# Reading side-chain swaps in a nanobody interface

The starting design is a 122-residue nanobody with no reliably predicted position on its target, a methionine ABC transporter ATP-binding protein (possibly one domain of it).

Target sequence: MILPAERELRTVLARFAQARIDHDVCPTGSTSRILEDATYTLCVLTGARTAEQALRTADTLLEQYAGRVTVSVEDETLAA

Starting nanobody: QVQLVETGGGLVQPGGSLRLSCTASGYTSDGLVSNWVRQAPGKGLEWLSGILTAIGFKYYVDSVKGRFTISRDNAKNTLYLQMNSLQPDDTAVYFCARSSRITANVGYMDYWGQGTQVTVSS

A model of the two together, with the target as the first chain:
Amino acid sequence: MILPAERELRTVLARFAQARIDHDVCPTGSTSRILEDATYTLCVLTGARTAEQALRTADTLLEQYAGRVTVSVEDETLAA
Amino acid sequence: QVQLVETGGGLVQPGGSLRLSCTASGYTSDGLVSNWVRQAPGKGLEWLSGILTAIGFKYYVDSVKGRFTISRDNAKNTLYLQMNSLQPDDTAVYFCARSSRITANVGYMDYWGQGTQVTVSS
């Protein structure tokens, strides 16, 4: 299984969060379509069937990236 | 069970700044998002900003972007709202709230504080 890049996941999360809020504040055809697109992208990236599941998966993935930051910390330690 | 207590409200002149705090006591239930919401006199509840608890991702309603900053201090279990460039239209009772989802719909807030008054007047 190939994990999504952390930057990509954060970007897709940001787009979803903004689209969700915009639609909640002003529910129109335009904000609904933007939310549907952002939700689809988030679900595809996380392998989830719903936005709720996608957010829980994203939390798990971001914790895994934090664990993988130990590789970056290890590199930083070796450079010192 | 979560109890939320807001502090930091008060009277401020237009253009001024305030920082609101929200201290959570007890163990946090499964709250995905910490939120700030306000209610202006005679108006309904207006969602302002949220922060994802796990990753610290922040988002705002357009009307406060650039002026308000949400943050949290995990060690103190405290949520903050830094409000700059305040105007009379920002006068309201400000609430912190927890939700299980990203939403601006205040009906999905699971836990509420009692609110703190912010008054912007010359």

Every structure and effect here comes from a computer model's assessment of the interface, not from measurement. Numbering runs sequentially along each chain, and all swaps are in the binder's loops, CDR1 to CDR3. Each variant is built on and compared with the template, the best design so far.

## Variant 1

Arg101 in CDR3 has no assignable contacts. What does leucine in its place do?

Result: Predicted binding is essentially unchanged, and the template stays. Leu101 finds no consistent partner on the target.

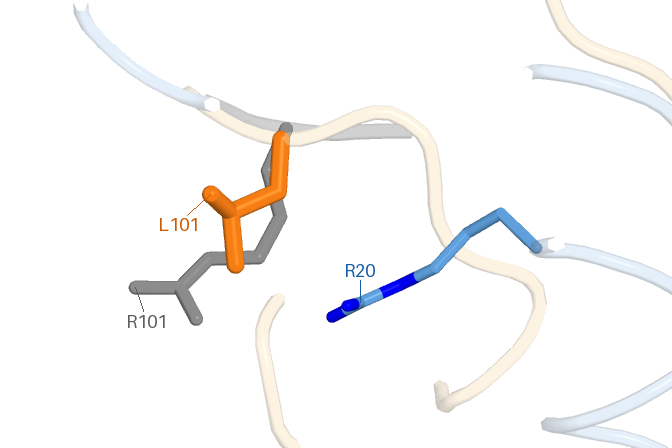
Leucine in place of Arg101 near target Arg20, with the old side chain gray, the new one orange and target residues blue. In every panel, a dashed line is a polar contact in that particular model; the discussion ignores those that don't recur across predictions.

## Variant 2

With the template's contacts unknown, what follows from tyrosines in place of Ile55 and Phe57, aspartate in place of Thr103 and valine in place of Asn105?

Result: The variant comes out behind in the prediction. It has no settled position, so contacts cannot explain why.

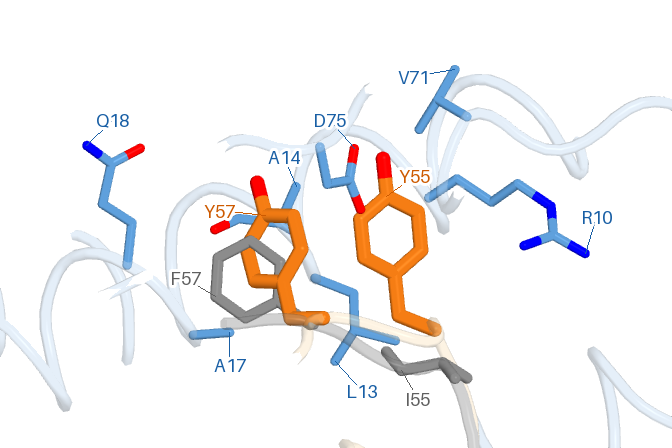
Tyrosines in place of Ile55 and Phe57, with target Arg10, Leu13, Ala14 and Ala17.

## Variant 3

The same template takes aspartate in place of Leu32, leucine in place of Phe57, valine in place of Ala104 and arginine in place of Asn105. How does it fare?

Result: Predicted binding is reduced. Placement remains uncertain, and no single swap can be blamed.

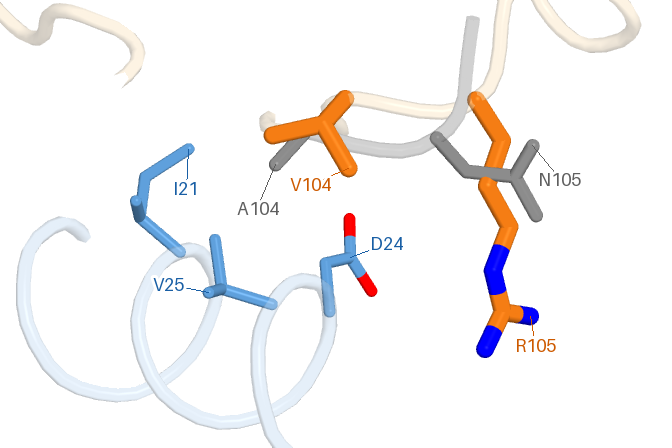
Valine in place of Ala104 and arginine in place of Asn105, with target Ile21, Asp24 and Val25.

## Variant 4

What about leucine in place of Ile55, a CDR2 residue without defined contacts?

Result: Predicted binding stays about level, and the swap is dropped. Moving the side chain's branch leaves the docking unresolved.

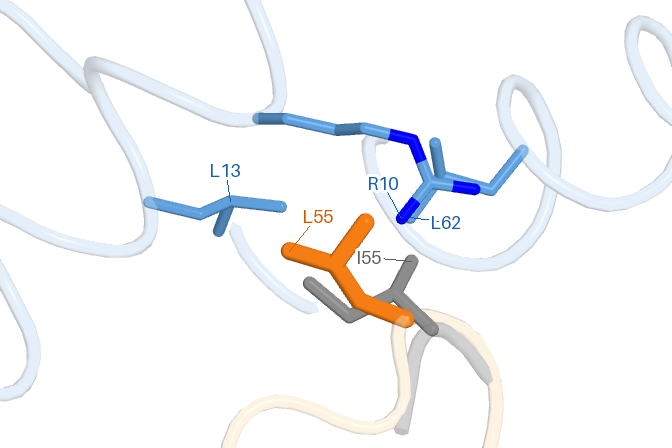
Leucine in place of Ile55 near target Arg10, Leu13 and Leu62, with the old binder overlaid on the new pose.

## Variant 5

Neither Ile55 nor Arg101 has known partners. What happens with tyrosine and leucine, respectively, in their places?

Result: This variant comes out ahead in the prediction and becomes the template. Tyr55 rests against target Arg10, Asp59, Leu62 and Glu63, with a backbone hydrogen bond to Asp59. Leu101 has no lasting contact and was neutral alone, so the large aromatic ring probably helps settle this pose.

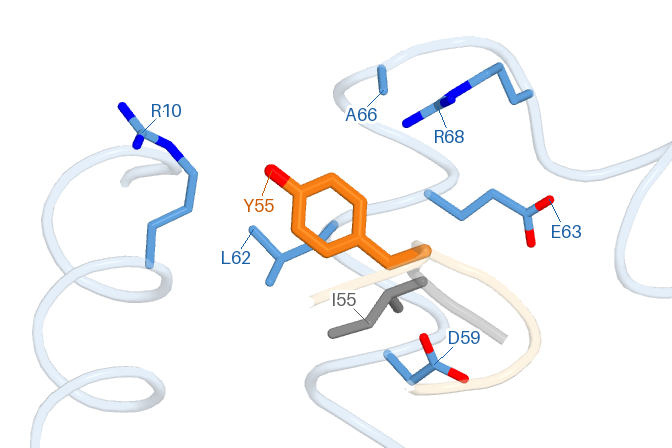
Tyrosine in place of Ile55 near target Arg10, Asp59, Leu62 and Glu63, with the old binder overlaid on the new pose.

## Variant 6

Leu32 in CDR1 touches target Leu55 and Arg56, while Tyr55 holds the contacts just described. What do tyrosine in place of Leu32 and isoleucine in place of Tyr55 do?

Result: The pair is predicted to diminish binding. The nanobody loses its defined position, perhaps through losing the ring at 55, though neither swap is isolated.

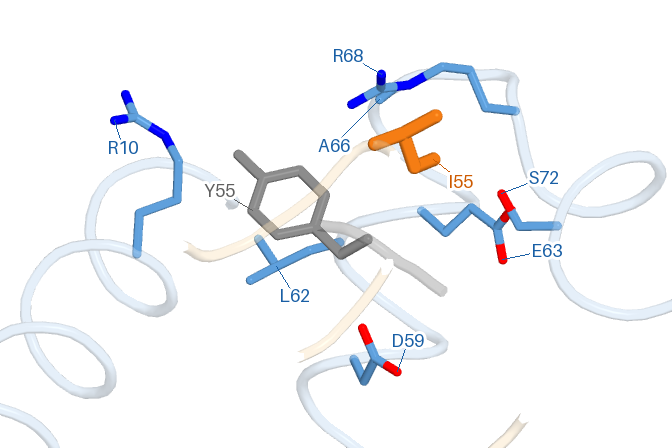
Isoleucine in place of Tyr55 near target Arg10, Asp59, Leu62 and Glu63, with the variant overlaid on the earlier pose.

## Variant 7

Ser29 has no regular partner, Ala54 and Tyr55 both meet target Asp59 and Glu63, and Ile102 meets target Phe16, Ala17, Arg20 and Leu55. What follows from phenylalanines in place of Ser29 and Ile102, glycine in place of Ala54 and isoleucine in place of Tyr55?

Result: Predicted binding is about the same, so the template stays. Ile55 touches target Ala66, Phe102 keeps only target Ala17, and binder Tyr59 gains target Gln18. Gains may offset losses, suggesting that Tyr55 is replaceable in some combinations.

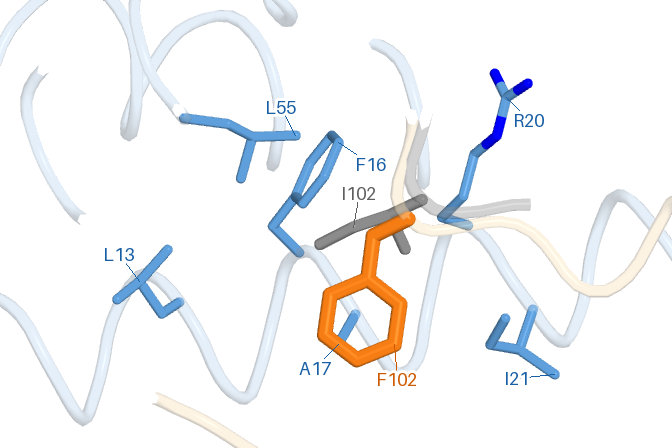
Phenylalanine in place of Ile102, with target Phe16, Ala17, Arg20 and Leu55.

## Variant 8

Tyr27 grazes target Ala80, Tyr55 and Gly56 lie by target Asp59, and Phe57 covers target Leu13, Ala14 and Ala17. What about histidine in place of Tyr27, isoleucine in place of Tyr55, arginine in place of Gly56 and valine in place of Phe57?

Result: This is expected to be a weaker binder. No dependable pose emerges, possibly because CDR2 loses two aromatic rings together.

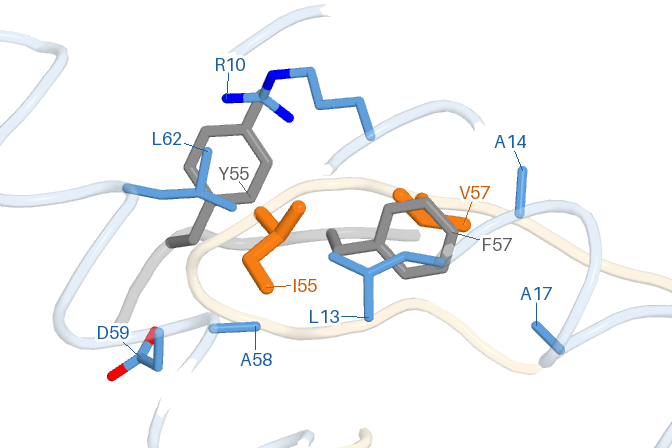
Isoleucine in place of Tyr55 and valine in place of Phe57, with target Arg10, Leu13, Ala14 and Asp59.

## Variant 9

Ile102 contacts target Phe16, Ala17, Arg20 and Leu55, with a backbone hydrogen bond to Arg20. What does proline in its place do?

Result: Predicted binding is improved, and Pro102 joins the template. It keeps these contacts except Leu55. The pose shifts: binder Leu101 now reaches target Arg20 and Ala51, while binder Tyr55 loses its bond to target Asp59. Proline's restricted backbone may hold CDR3 in a shape that seats Leu101.

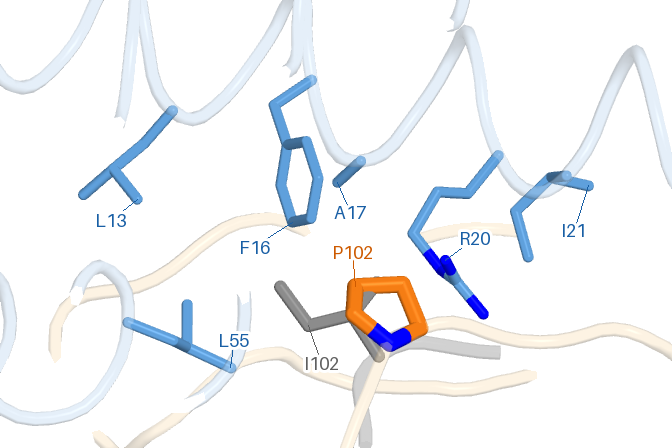
Proline in place of Ile102, with target Phe16, Ala17 and Arg20.

## Variant 10

Leu101 sits among target Phe16, Arg20, Ala51, Glu52 and Leu55. How does phenylalanine in its place fare?

Result: It comes out behind in the prediction. Phe101 touches only target Arg20, and binder Pro102 loses its hold on that residue. The ring is probably too bulky for this recess.

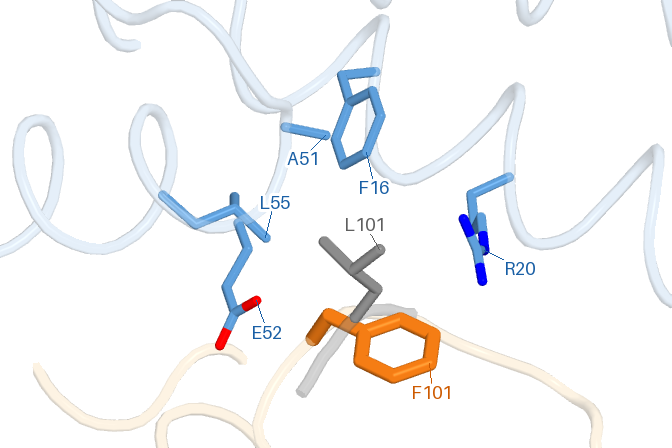
Phenylalanine in place of Leu101, with target Phe16, Arg20, Ala51, Glu52 and Leu55.

## Variant 11

Leu52 in CDR2 leans on target Leu13 and Leu55. What does histidine in its place do?

Result: The swap is predicted to diminish binding. His52 only brushes target Leu55 and Asp59, and its polar ring likely suits this oily patch poorly.

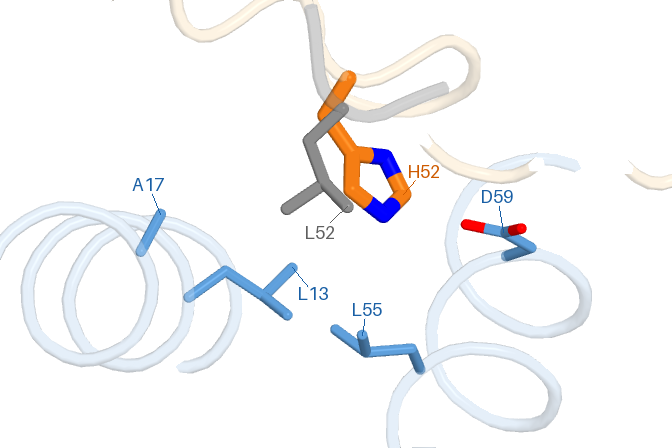
Histidine in place of Leu52, with target Leu13, Leu55 and Asp59.

## Variant 12

Asp30 grazes target Arg56, Leu32 rests on it, Ala54 lacks a stable partner and Asn105 skims target Asp24. What follows from serine in place of Asp30, tyrosine in place of Leu32, leucine in place of Ala54 and histidine in place of Asn105?

Result: The variant is expected to be a far stronger binder and becomes the template. Ser30 and Leu54 meet target Asp59, which Tyr32 brushes. Leu54 also reaches target Glu63, and His105 lies against target Asp24. Fuller packing and less negative charge near acidic residues may both help, but the credit cannot be divided.

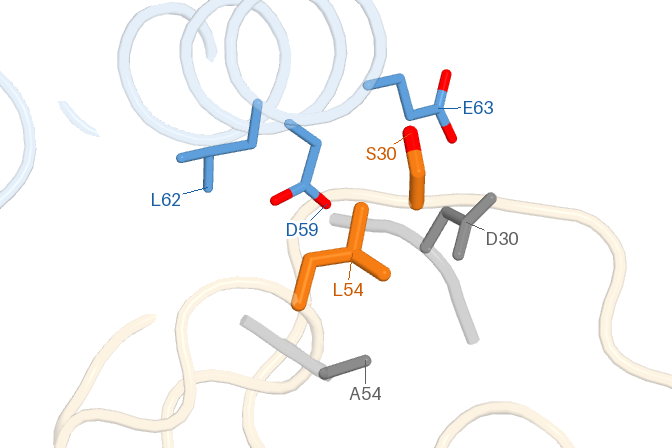
Leucine in place of Ala54 and serine in place of Asp30, with target Asp59, Leu62 and Glu63.

## Variant 13

Leu101 still contacts target Phe16, Arg20, Ala51, Glu52 and Leu55. What about glutamate in its place?

Result: Predicted binding is sharply reduced. Glu101 forms a salt bridge with target Arg20 but gives up the other contacts. The charge pair apparently cannot replace leucine's nonpolar fit.

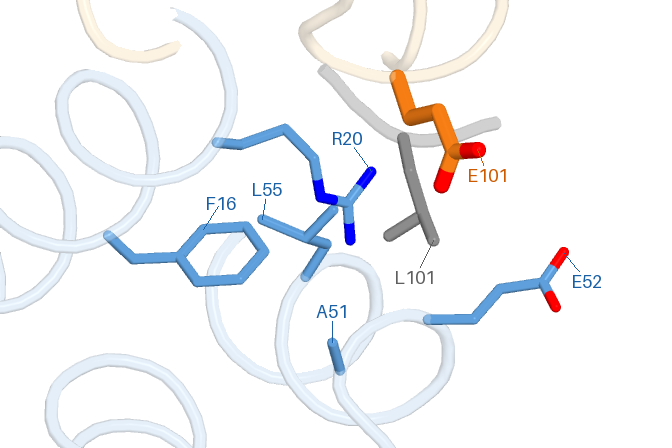
Glutamate in place of Leu101, with target Phe16, Arg20, Ala51, Glu52 and Leu55.

## Variant 14

Tyr55 now lies against target Arg10, Leu13 and Ala14, hydrogen bonding to Arg10. What does isoleucine in its place do?

Result: It is predicted to boost binding and is carried forward. Ile55 keeps those partners without the hydrogen bonds, while binder Tyr32 settles onto target Leu55, Arg56 and Asp59. The smaller side chain may let CDR1 seat better. Variant 6 also paired Tyr32 with Ile55, so the benefit seems to depend on the swaps kept since.

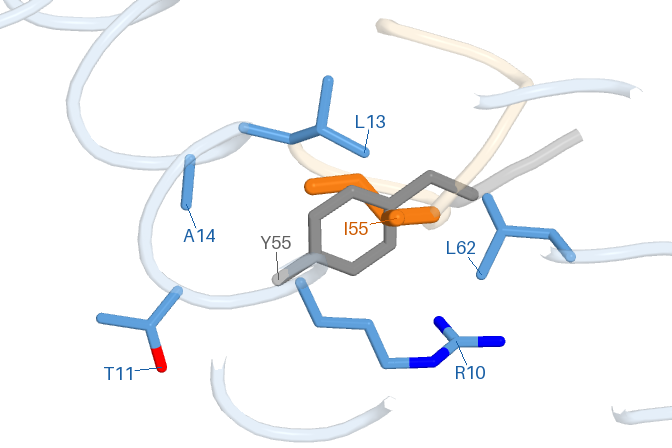
Isoleucine in place of Tyr55, with target Arg10, Leu13 and Ala14.

## Variant 15

Leu52 touches target Leu13, and Phe57 covers target Ala14, Ala17 and Gln18. What do phenylalanine in place of Leu52 and glutamate in place of Phe57 do?

Result: Predicted binding is roughly unchanged, and neither is kept. Phe52 spans target Leu13, Ala17 and Leu55, while Glu57 finds no steady partner. The two effects may cancel.

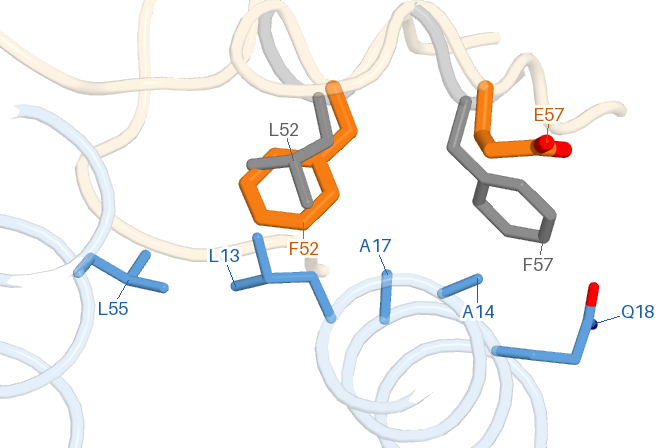
Phenylalanine in place of Leu52 and glutamate in place of Phe57, with target Leu13, Ala17 and Gln18.

## Variant 16

Ser100 skims target Leu55, and the Ala104 backbone hydrogen bonds to target Asp24. What about isoleucine in place of Ser100 and glycine in place of Ala104?

Result: The variant comes out far behind in the prediction. Ile100 meets target Glu52 and Gly104 keeps the bond, but binder Tyr32 loses its packing. Added bulk at 100 or a looser backbone at 104 could be responsible.

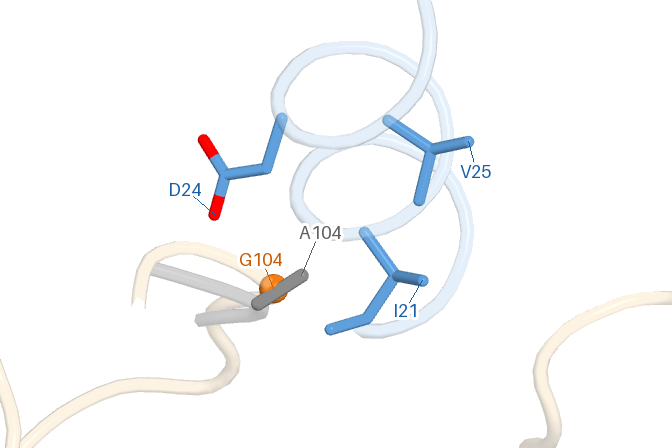
Glycine in place of Ala104, with target Ile21, Asp24 and Val25.

## Variant 17

Ser30 has no regular partner, Tyr59 touches target Ile21, Ser100 skims target Leu55, and Pro102 meets target Phe16, Ala17 and Arg20. What follows from asparagines in place of Ser30 and Pro102, phenylalanine in place of Tyr59 and aspartate in place of Ser100?

Result: A much weaker binder is expected. The nanobody shifts, with Asp100 making a backbone hydrogen bond to target Arg20, Asn102 moving to target Glu52 and binder Tyr32 losing its packing. Removing proline may unsettle CDR3, though the swaps cannot be separated.

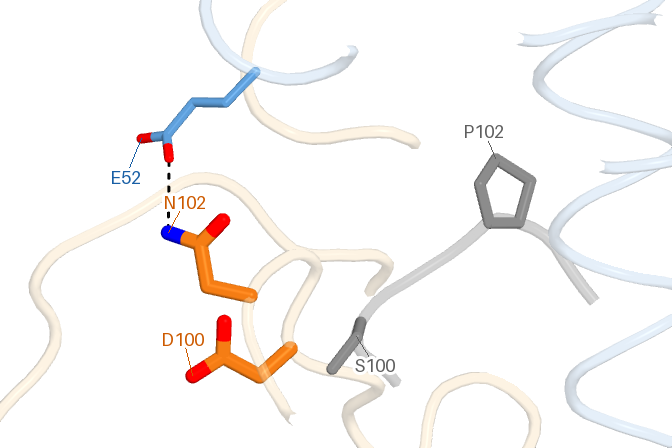
Asparagine in place of Pro102 and aspartate in place of Ser100 near target Glu52, with the old binder overlaid on the new pose.

## What the target asks of a binder

Variant 14 is the best overall, far ahead of the start in the prediction and with a confidently modelled interface. It carries Ser30, Tyr32, Leu54, Leu101, Pro102 and His105, with the original Ile55 restored.

Final sequence: QVQLVETGGGLVQPGGSLRLSCTASGYTSSGYVSNWVRQAPGKGLEWLSGILTLIGFKYYVDSVKGRFTISRDNAKNTLYLQMNSLQPDDTAVYFCARSSLPTAHVGYMDYWGQGTQVTVSS

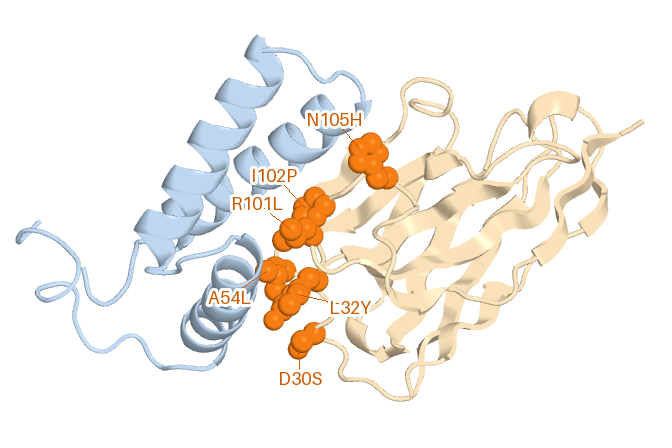
The final complex, with the target pale blue, the binder pale orange and side chains that differ from the start as orange spheres.

The predictions favor close, largely nonpolar packing against the target's helices. In CDR3, that means leucine at 101 among target Phe16, Arg20, Ala51 and Leu55, proline at 102 beside target Arg20, and binder residues 103 to 105 supplying hydrogen bonds and packing at target Asp24.

In CDR2, the favored design has hydrophobic side chains at 52, 55 and 57 along the target helix bearing Leu13, Ala14 and Ala17. Binder Tyr32 and Leu54 cover target Leu55 and Asp59, while binder Tyr59 and framework Trp47 meet target Ile21.

The predictions disfavor phenylalanine or glutamate at binder position 101, histidine at 52, and combinations that dislodge Tyr32. The preferred size at binder position 55 appears to depend on the pose, so it is worth retesting whenever the loops change.